# A helical minibinder and its interface with HTATIP2

The starting design was a three-helix minibinder of 63 residues, and the model could not place it reliably on its target, human HTATIP2. All structures and binding changes described here were computational predictions rather than observations.

Target sequence: AETEALSKLREDFRMQNKSVFILGASGETGRVLLKEILEQGLFSKVTLIGRRKLTFDEEAYKNVNQEVVDFEKLDDYASAFQGHDVGFCCLGTTRGKAGAEGFVRVDRDYVLKSAELAKAGGCKHFNLLSSKGADKSSNFLYLQVKGEVEAKVEELKFDRYSVFRPGVLLCDRQESRPGEWLVRKFFGSLPDSWASGHSVPVVTVVRAMLNNVVRPRDKQMELLENKAIHDLGKAHGSLKP

Starting binder sequence: MSDEELIEKLLEAIKKYRENKGTELGKKYLKKIYELLQYGDQYASTETINEMLFAFFFYVIEN

This is the structural model for those sequences.
Amino acid sequence: AETEALSKLREDFRMQNKSVFILGASGETGRVLLKEILEQGLFSKVTLIGRRKLTFDEEAYKNVNQEVVDFEKLDDYASAFQGHDVGFCCLGTTRGKAGAEGFVRVDRDYVLKSAELAKAGGCKHFNLLSSKGADKSSNFLYLQVKGEVEAKVEELKFDRYSVFRPGVLLCDRQESRPGEWLVRKFFGSLPDSWASGHSVPVVTVVRAMLNNVVRPRDKQMELLENKAIHDLGKAHGSLKP
Amino acid sequence: MSDEELIEKLLEAIKKYRENKGTELGKKYLKKIYELLQYGDQYASTETINEMLFAFFFYVIEN
Repeated sequence: AETEALSKLREDFRMQNKSVFILGASGETGRVLLKEILEQGLFSKVTLIGRRKLTFDEEAYKNVNQEVVDFEKLDDYASAFQGHDVGFCCLGTTRGKAGAEGFVRVDRDYVLKSAELAKAGGCKHFNLLSSKGADKSSNFLYLQVKGEVEAKVEELKFDRYSVFRPGVLLCDRQESRPGEWLVRKFFGSLPDSWASGHSVPVVTVVRAMLNNVVRPRDKQMELLENKAIHDLGKAHGSLKP
Repeated sequence: MSDEELIEKLLEAIKKYRENKGTELGKKYLKKIYELLQYGDQYASTETINEMLFAFFFYVIEN
């Protein structure tokens, strides 16, 4: 059977004039996602929902809408979540010590409340950035919170719900992180399955998210583990000019 | 303790656990691994606990 070209899927998607919101656009993944969304021109309206207004100098960003909200009083900002067809949630604590309480506040409480308001506001396709190993029954808070959020958002019954579980995210700085250097130090090498099974470039995750959004829904809930993210995100790169 | 120092201690404990798997000494290192993971879970950056958990899953659980 012929594999439908991503070019055609993107063009068909553009003609639908869909609108999108992004949570966490100031973070590493969210910044790359916004850039790719604008470069691919997939959405007719792009809105950032965040704690503060971001400053952009580039002409490509001039029409990006921004809704500044207080996540502690999110019910007062339900209007910010109205009228978007697609949502991407890249919220999370990224650097520094937010502590266990801060982590739970952001990665569980803000995410879940945002998803609730997005559903009530008409969002049809909600995309959640999670993590490899997410498990609501885990004894480790990090994995438990990620798994709990996945399950609670699923209960909201979005028409389409996509969960991305990447491994260790590799930023634009390099192909490996300090932990990988230390693994080589103690074990002599980095196994092939570590690199491909346990890590993924941020740009690959973003491209997987966008390639997923333009292809037809197969199921109501879609779970993409690190391998699937690699496969889907790399297929996209061959179509770029 | 710095996040980098925490990762180093974890990897050392994992190596010793693997060298002594099936023994009482191995069980002591497994307990140390859990203690380091719990510390990281509470105090380390989210990036660091993510890396620690991946090392744990790869070298202790899966291999």

Each trial made one or more replacements in the running best, initially the starting design.

## Binder helices 1 and 2

Trial 1 changed glutamine 42 to asparagine in helix 2, and the binder was less likely to bind, by the model. The replacement shortened the side chain while keeping its amide, but neither version had a dependable placement, so contacts could not explain the result. The starting design stayed.

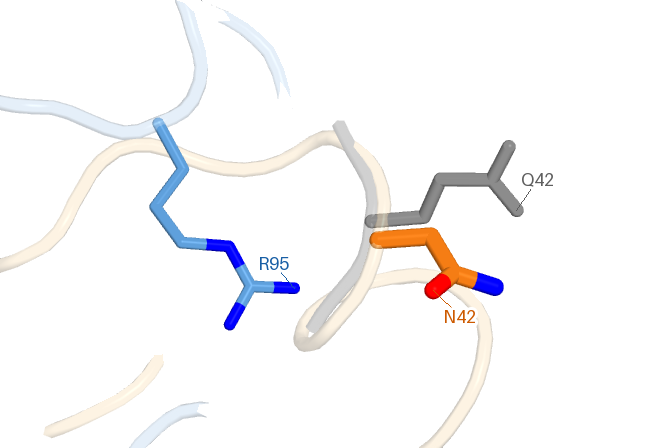
Glutamine 42 to asparagine, with the old side chain in gray, the new one in orange and target Arg95 in blue. In every panel, a dashed line is a polar contact in that particular model; the text follows the consensus of the predictions, so the two can differ.

Trial 2, leucine 11 to phenylalanine in helix 1, was predicted to be helpful and gave a new running best. The binder now had a defined position, with the ring resting against target Leu182, Val183, Phe186 and Phe187. In this sequence, a broader hydrophobic side chain may have helped it settle on that greasy helical surface.

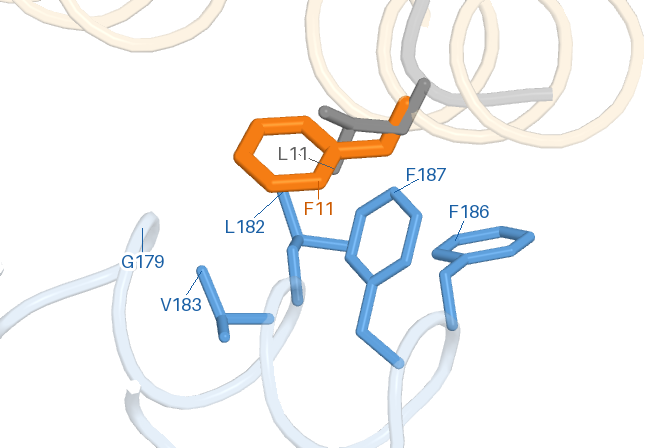
Leucine 11 to phenylalanine, with target Leu182, Val183, Phe186 and Phe187.

## Helix 3 beside target Val168 and Thr93

In trial 3, changing glutamate 51 to phenylalanine in helix 3 made binding slightly more likely, by the model, and the replacement was kept. Glutamate had touched target Val168, while the ring also reached Gly179 and Trp194. Binder Tyr59 lost its contact with target Val183, which perhaps offset some of the added packing.

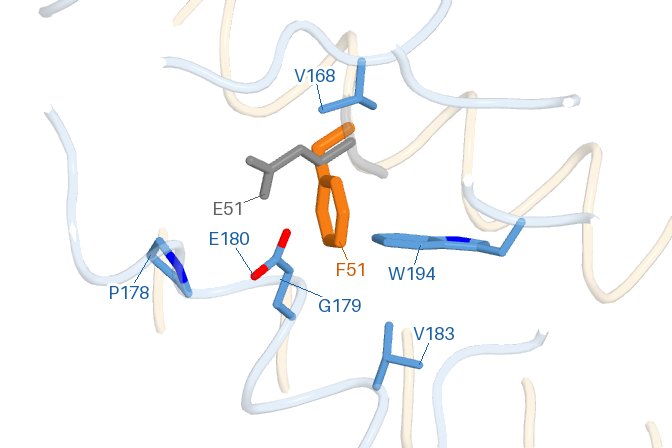
Glutamate 51 to phenylalanine, with target Val168, Gly179 and Trp194.

Trial 4 took phenylalanine 51 to glutamine, a replacement predicted to be harmless but of no real benefit, so Phe51 stayed. Glutamine retained only the contact with target Val168, while hydrogen bonds elsewhere came and went. The tie suggested that an aromatic ring was not essential here.

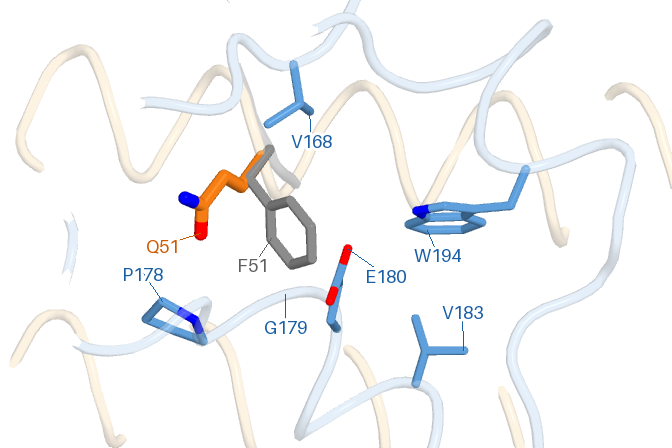
Phenylalanine 51 to glutamine, with target Val168, Gly179 and Trp194.

Trial 5, threonine 46 to serine in helix 3, left the binder about as likely to bind, by the model. Both residues lay against target Thr93 and Phe103 and hydrogen-bonded to Thr93, in serine's case to its backbone. Their shared hydroxyl plausibly mattered more than threonine's extra methyl group. The running best kept Thr46.

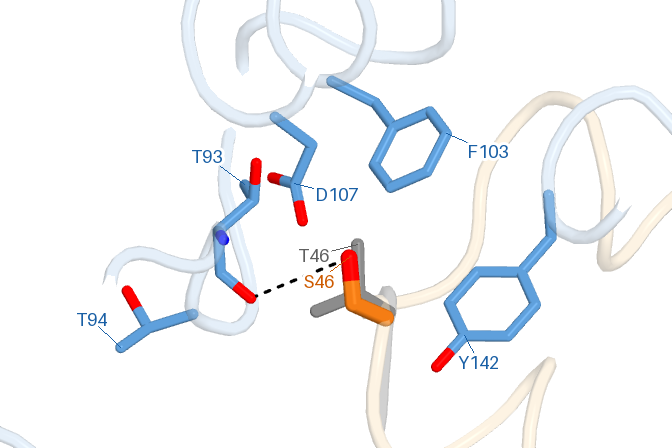
Threonine 46 to serine, with target Thr93 and Phe103.

## Around target Lys132, His198 and Phe187

Trial 6 combined glutamine 42 to methionine in helix 2 with phenylalanine 54 to tyrosine in helix 3. The pair was predicted to be harmful and was dropped. Position 42 only grazed target Ala100 before and after. Phe54 had leaned on target Val168, and tyrosine added packing against Lys132 and Gly167, with hydrogen bonds to Ser131 and the backbone of Pro166 and Gly167. Binder Asn50, however, lost its own bond to Ser131. The new hydroxyl may have displaced a useful partner, although neither replacement could be blamed alone.

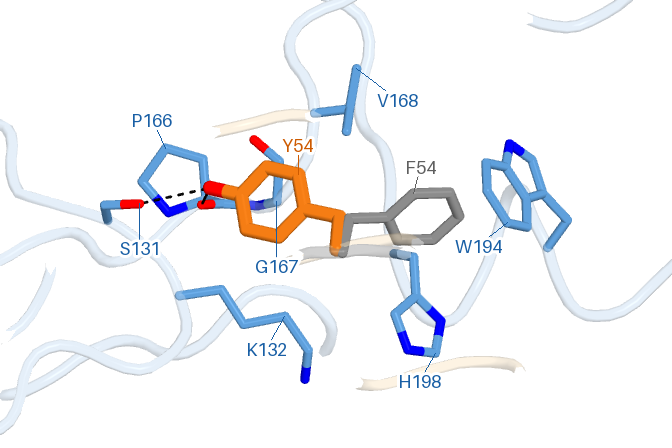
Phenylalanine 54 to tyrosine, with target Ser131, Lys132, Pro166, Gly167 and Val168.

Trial 7 changed phenylalanine 57 to aspartate and tyrosine 59 to phenylalanine, both in helix 3. Together they made binding more likely, by the model, and both were carried forward. Position 57 traded packing against target Leu143 for a hydrogen bond to His198, which binder Glu62 stopped bonding to. Position 59, now without a hydroxyl, stayed against target Phe187 and exchanged Trp194 for Val183. Either the new polar pairing or the more hydrophobic ring could have contributed.

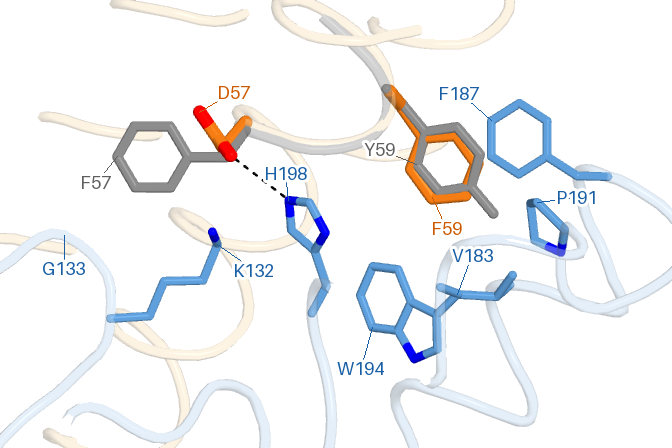
Phenylalanine 57 to aspartate and tyrosine 59 to phenylalanine, with target Val183, Phe187, Trp194 and His198.

Trial 8, aspartate 57 to tyrosine, was predicted to be harmful, so Asp57 remained. Tyrosine gave up the hydrogen bond to target His198 and found no lasting partner. Binder Glu62 regained its bond to that histidine, but other contacts disappeared, including the bond from binder Asn50 to target Tyr142. A short hydrogen-bond acceptor seemed to suit position 57 better than a bulky ring.

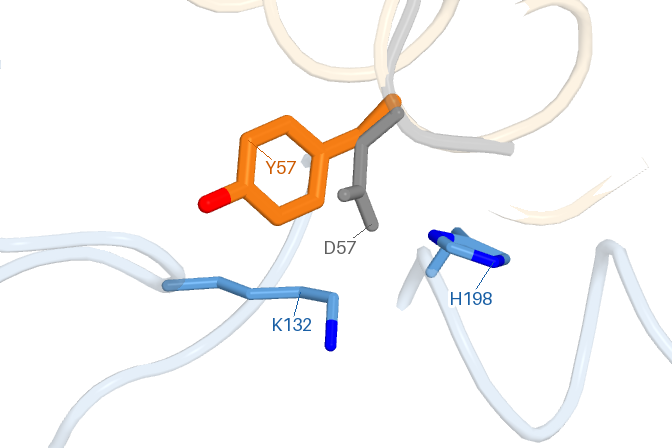
Aspartate 57 to tyrosine, with target Lys132 and His198.

After trial 9 changed phenylalanine 59 to isoleucine, the design was more likely to bind, by the model, and became the running best. The ring had touched target Val183 and Phe187, whereas isoleucine met Phe186 and Phe187. Binder Ile14 and Arg18 also reached target Phe186, and binder Phe58 reached Phe187, though binder Glu8 and Glu12 lost contacts. The smaller, branched side chain may have let helices 1 and 3 fit more closely around the target's rings.

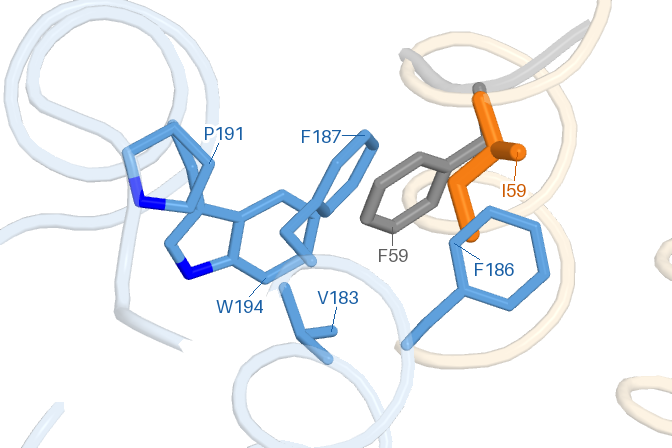
Phenylalanine 59 to isoleucine, with target Val183, Phe186 and Phe187.

## The target loops at Ser131, Gly167 and Arg177

In trial 10, phenylalanine 54 to glutamine was predicted to be helpful and was adopted. Glutamine preserved the ring's contacts with target Lys132, Gly167, Val168 and Trp194 and added a hydrogen bond to the Lys132 backbone. Binder Asn50 exchanged its bond to target Tyr142 for bonds to Ser131 and the Gly167 backbone. A slender, flexible amide probably satisfied these polar loop edges while leaving room for its neighbor.

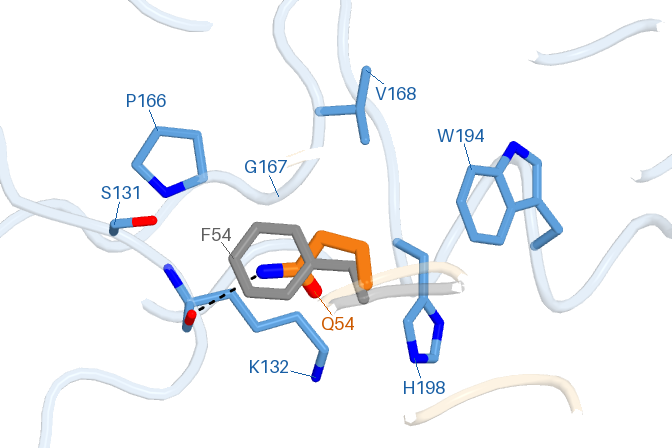
Phenylalanine 54 to glutamine, with target Ser131, Lys132, Gly167, Val168 and Trp194.

Trial 11 changed phenylalanine 51 to aspartate, which was predicted to be slightly helpful and entered the running best. Aspartate stayed against target Val168, Arg177 and Gly179, gained Pro178, and let go of Glu180, Val183 and Trp194. It formed a salt bridge with Arg177 and a hydrogen bond to the Gly179 backbone. That site lay at the start of a target helix, where exposed backbone amides often welcome a negative charge. A new salt bridge from binder Asp41 to target Arg95 may also have contributed.

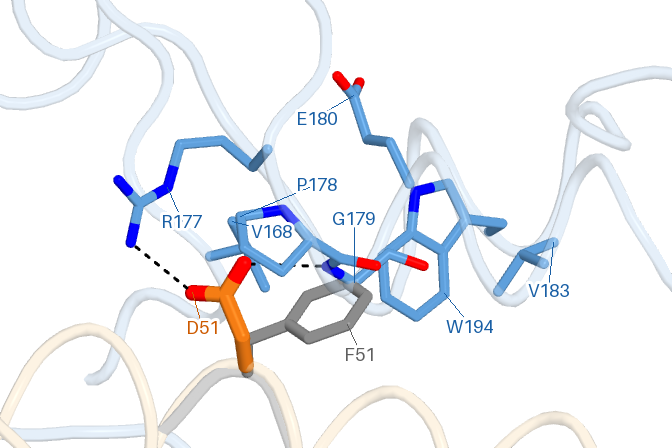
Phenylalanine 51 to aspartate, with target Val168, Arg177, Pro178 and Gly179.

Trial 12, glutamine 54 to histidine, made the design far less likely to bind, by the model, and Gln54 stayed. Histidine kept the bond to the target's Lys132 backbone and added one to Ser131, but lost touch with Trp194. Helix 1 contacts shifted too, with binder Ile7 and Phe11 both leaving target Trp181. A rigid ring may have fitted less well than glutamine, but the contacts did not explain so large a drop.

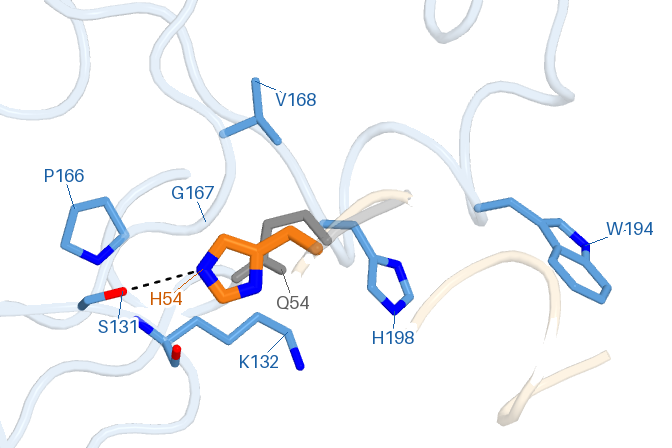
Glutamine 54 to histidine, with target Ser131, Lys132 and Trp194.

## Along the target helix from Pro178

Trial 13 changed isoleucine 7 to leucine in helix 1 and was predicted to be neutral, leaving Ile7 in place. Leucine still lay against target Pro178 and Leu182 but no longer met Trp181, which binder Glu8 now touched. Binder Thr46 also lost some packing. The site apparently tolerated either shape of aliphatic side chain.

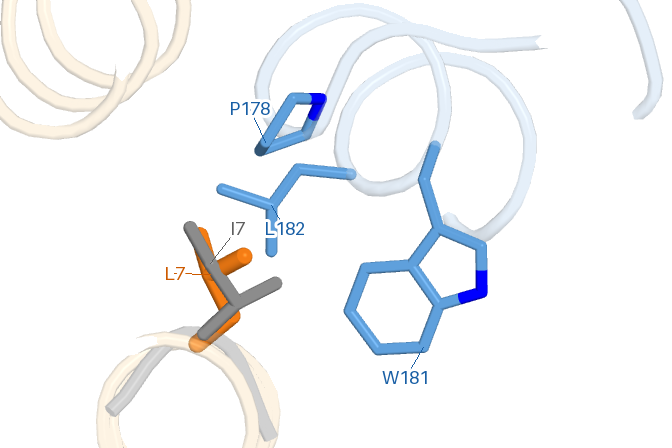
Isoleucine 7 to leucine, with target Pro178, Trp181 and Leu182.

Trial 14 paired phenylalanine 11 to alanine with aspartate 51 to phenylalanine. Binding was about as likely as before, by the model, and neither replacement was kept. Alanine held on to target Trp181 and Lys185 but lost Leu182 and Phe186. Phe51 rested against target Pro178, Gly179 and Leu182, without aspartate's salt bridge or hydrogen bond. The contacts left unclear why these losses cost so little, but the tie suggested that neither Phe11 nor Asp51 was indispensable in this more developed interface.

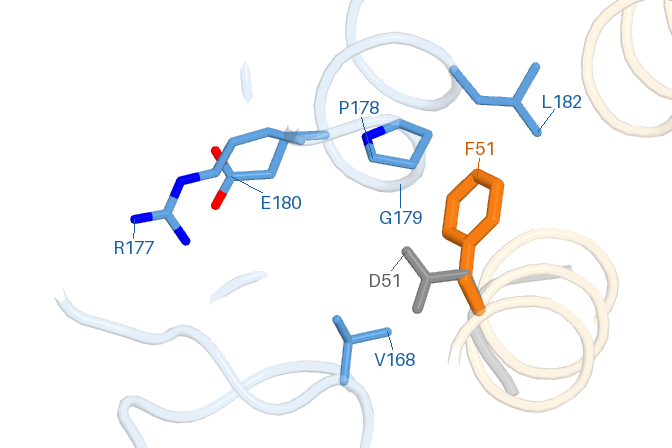
Aspartate 51 to phenylalanine, with target Arg177, Pro178, Gly179 and Leu182.

## The whole interface

The overall best was the design from trial 11, which differed from the start at Phe11, Asp51, Gln54, Asp57 and Ile59. By the model, it was far more likely to bind than the starting design, and its interface was predicted with confidence.

Final binder sequence: MSDEELIEKLFEAIKKYRENKGTELGKKYLKKIYELLQYGDQYASTETINDMLQAFDFIVIEN

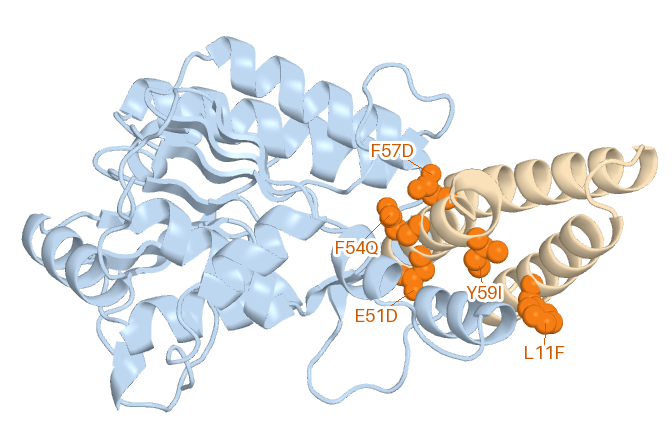
The final complex, with the target in pale blue, the binder in pale orange and the side chains that differed from the start as orange spheres.

The predictions favored hydrophobic cover for the target helix from Pro178 to Phe187, supplied by binder Ile7, Phe11, Ile14, Phe58 and Ile59. Position 59 did best with a branched aliphatic side chain, and position 7 accepted isoleucine or leucine. Phenylalanine at position 11 helped early, though it later appeared dispensable. Elsewhere, binder Tyr34, Leu37 and Leu53 covered target Phe140, and binder Asp41 and Glu47 paired with target Arg95 and Arg177, respectively, but no trial tested those positions.

Beside the target's loops and His198, the predictions favored compact or flexible polar side chains: threonine or serine at binder position 46, glutamine at 54 alongside Asn50, aspartate at 57 and, more weakly, aspartate at 51. They disfavored rings at position 54, especially histidine, as well as tyrosine at 57 and, on less certain structural grounds, asparagine at 42. Extra hydrogen bonds alone did not ensure a predicted gain, and the favored side chains seemed to be those that also left their neighbors well placed.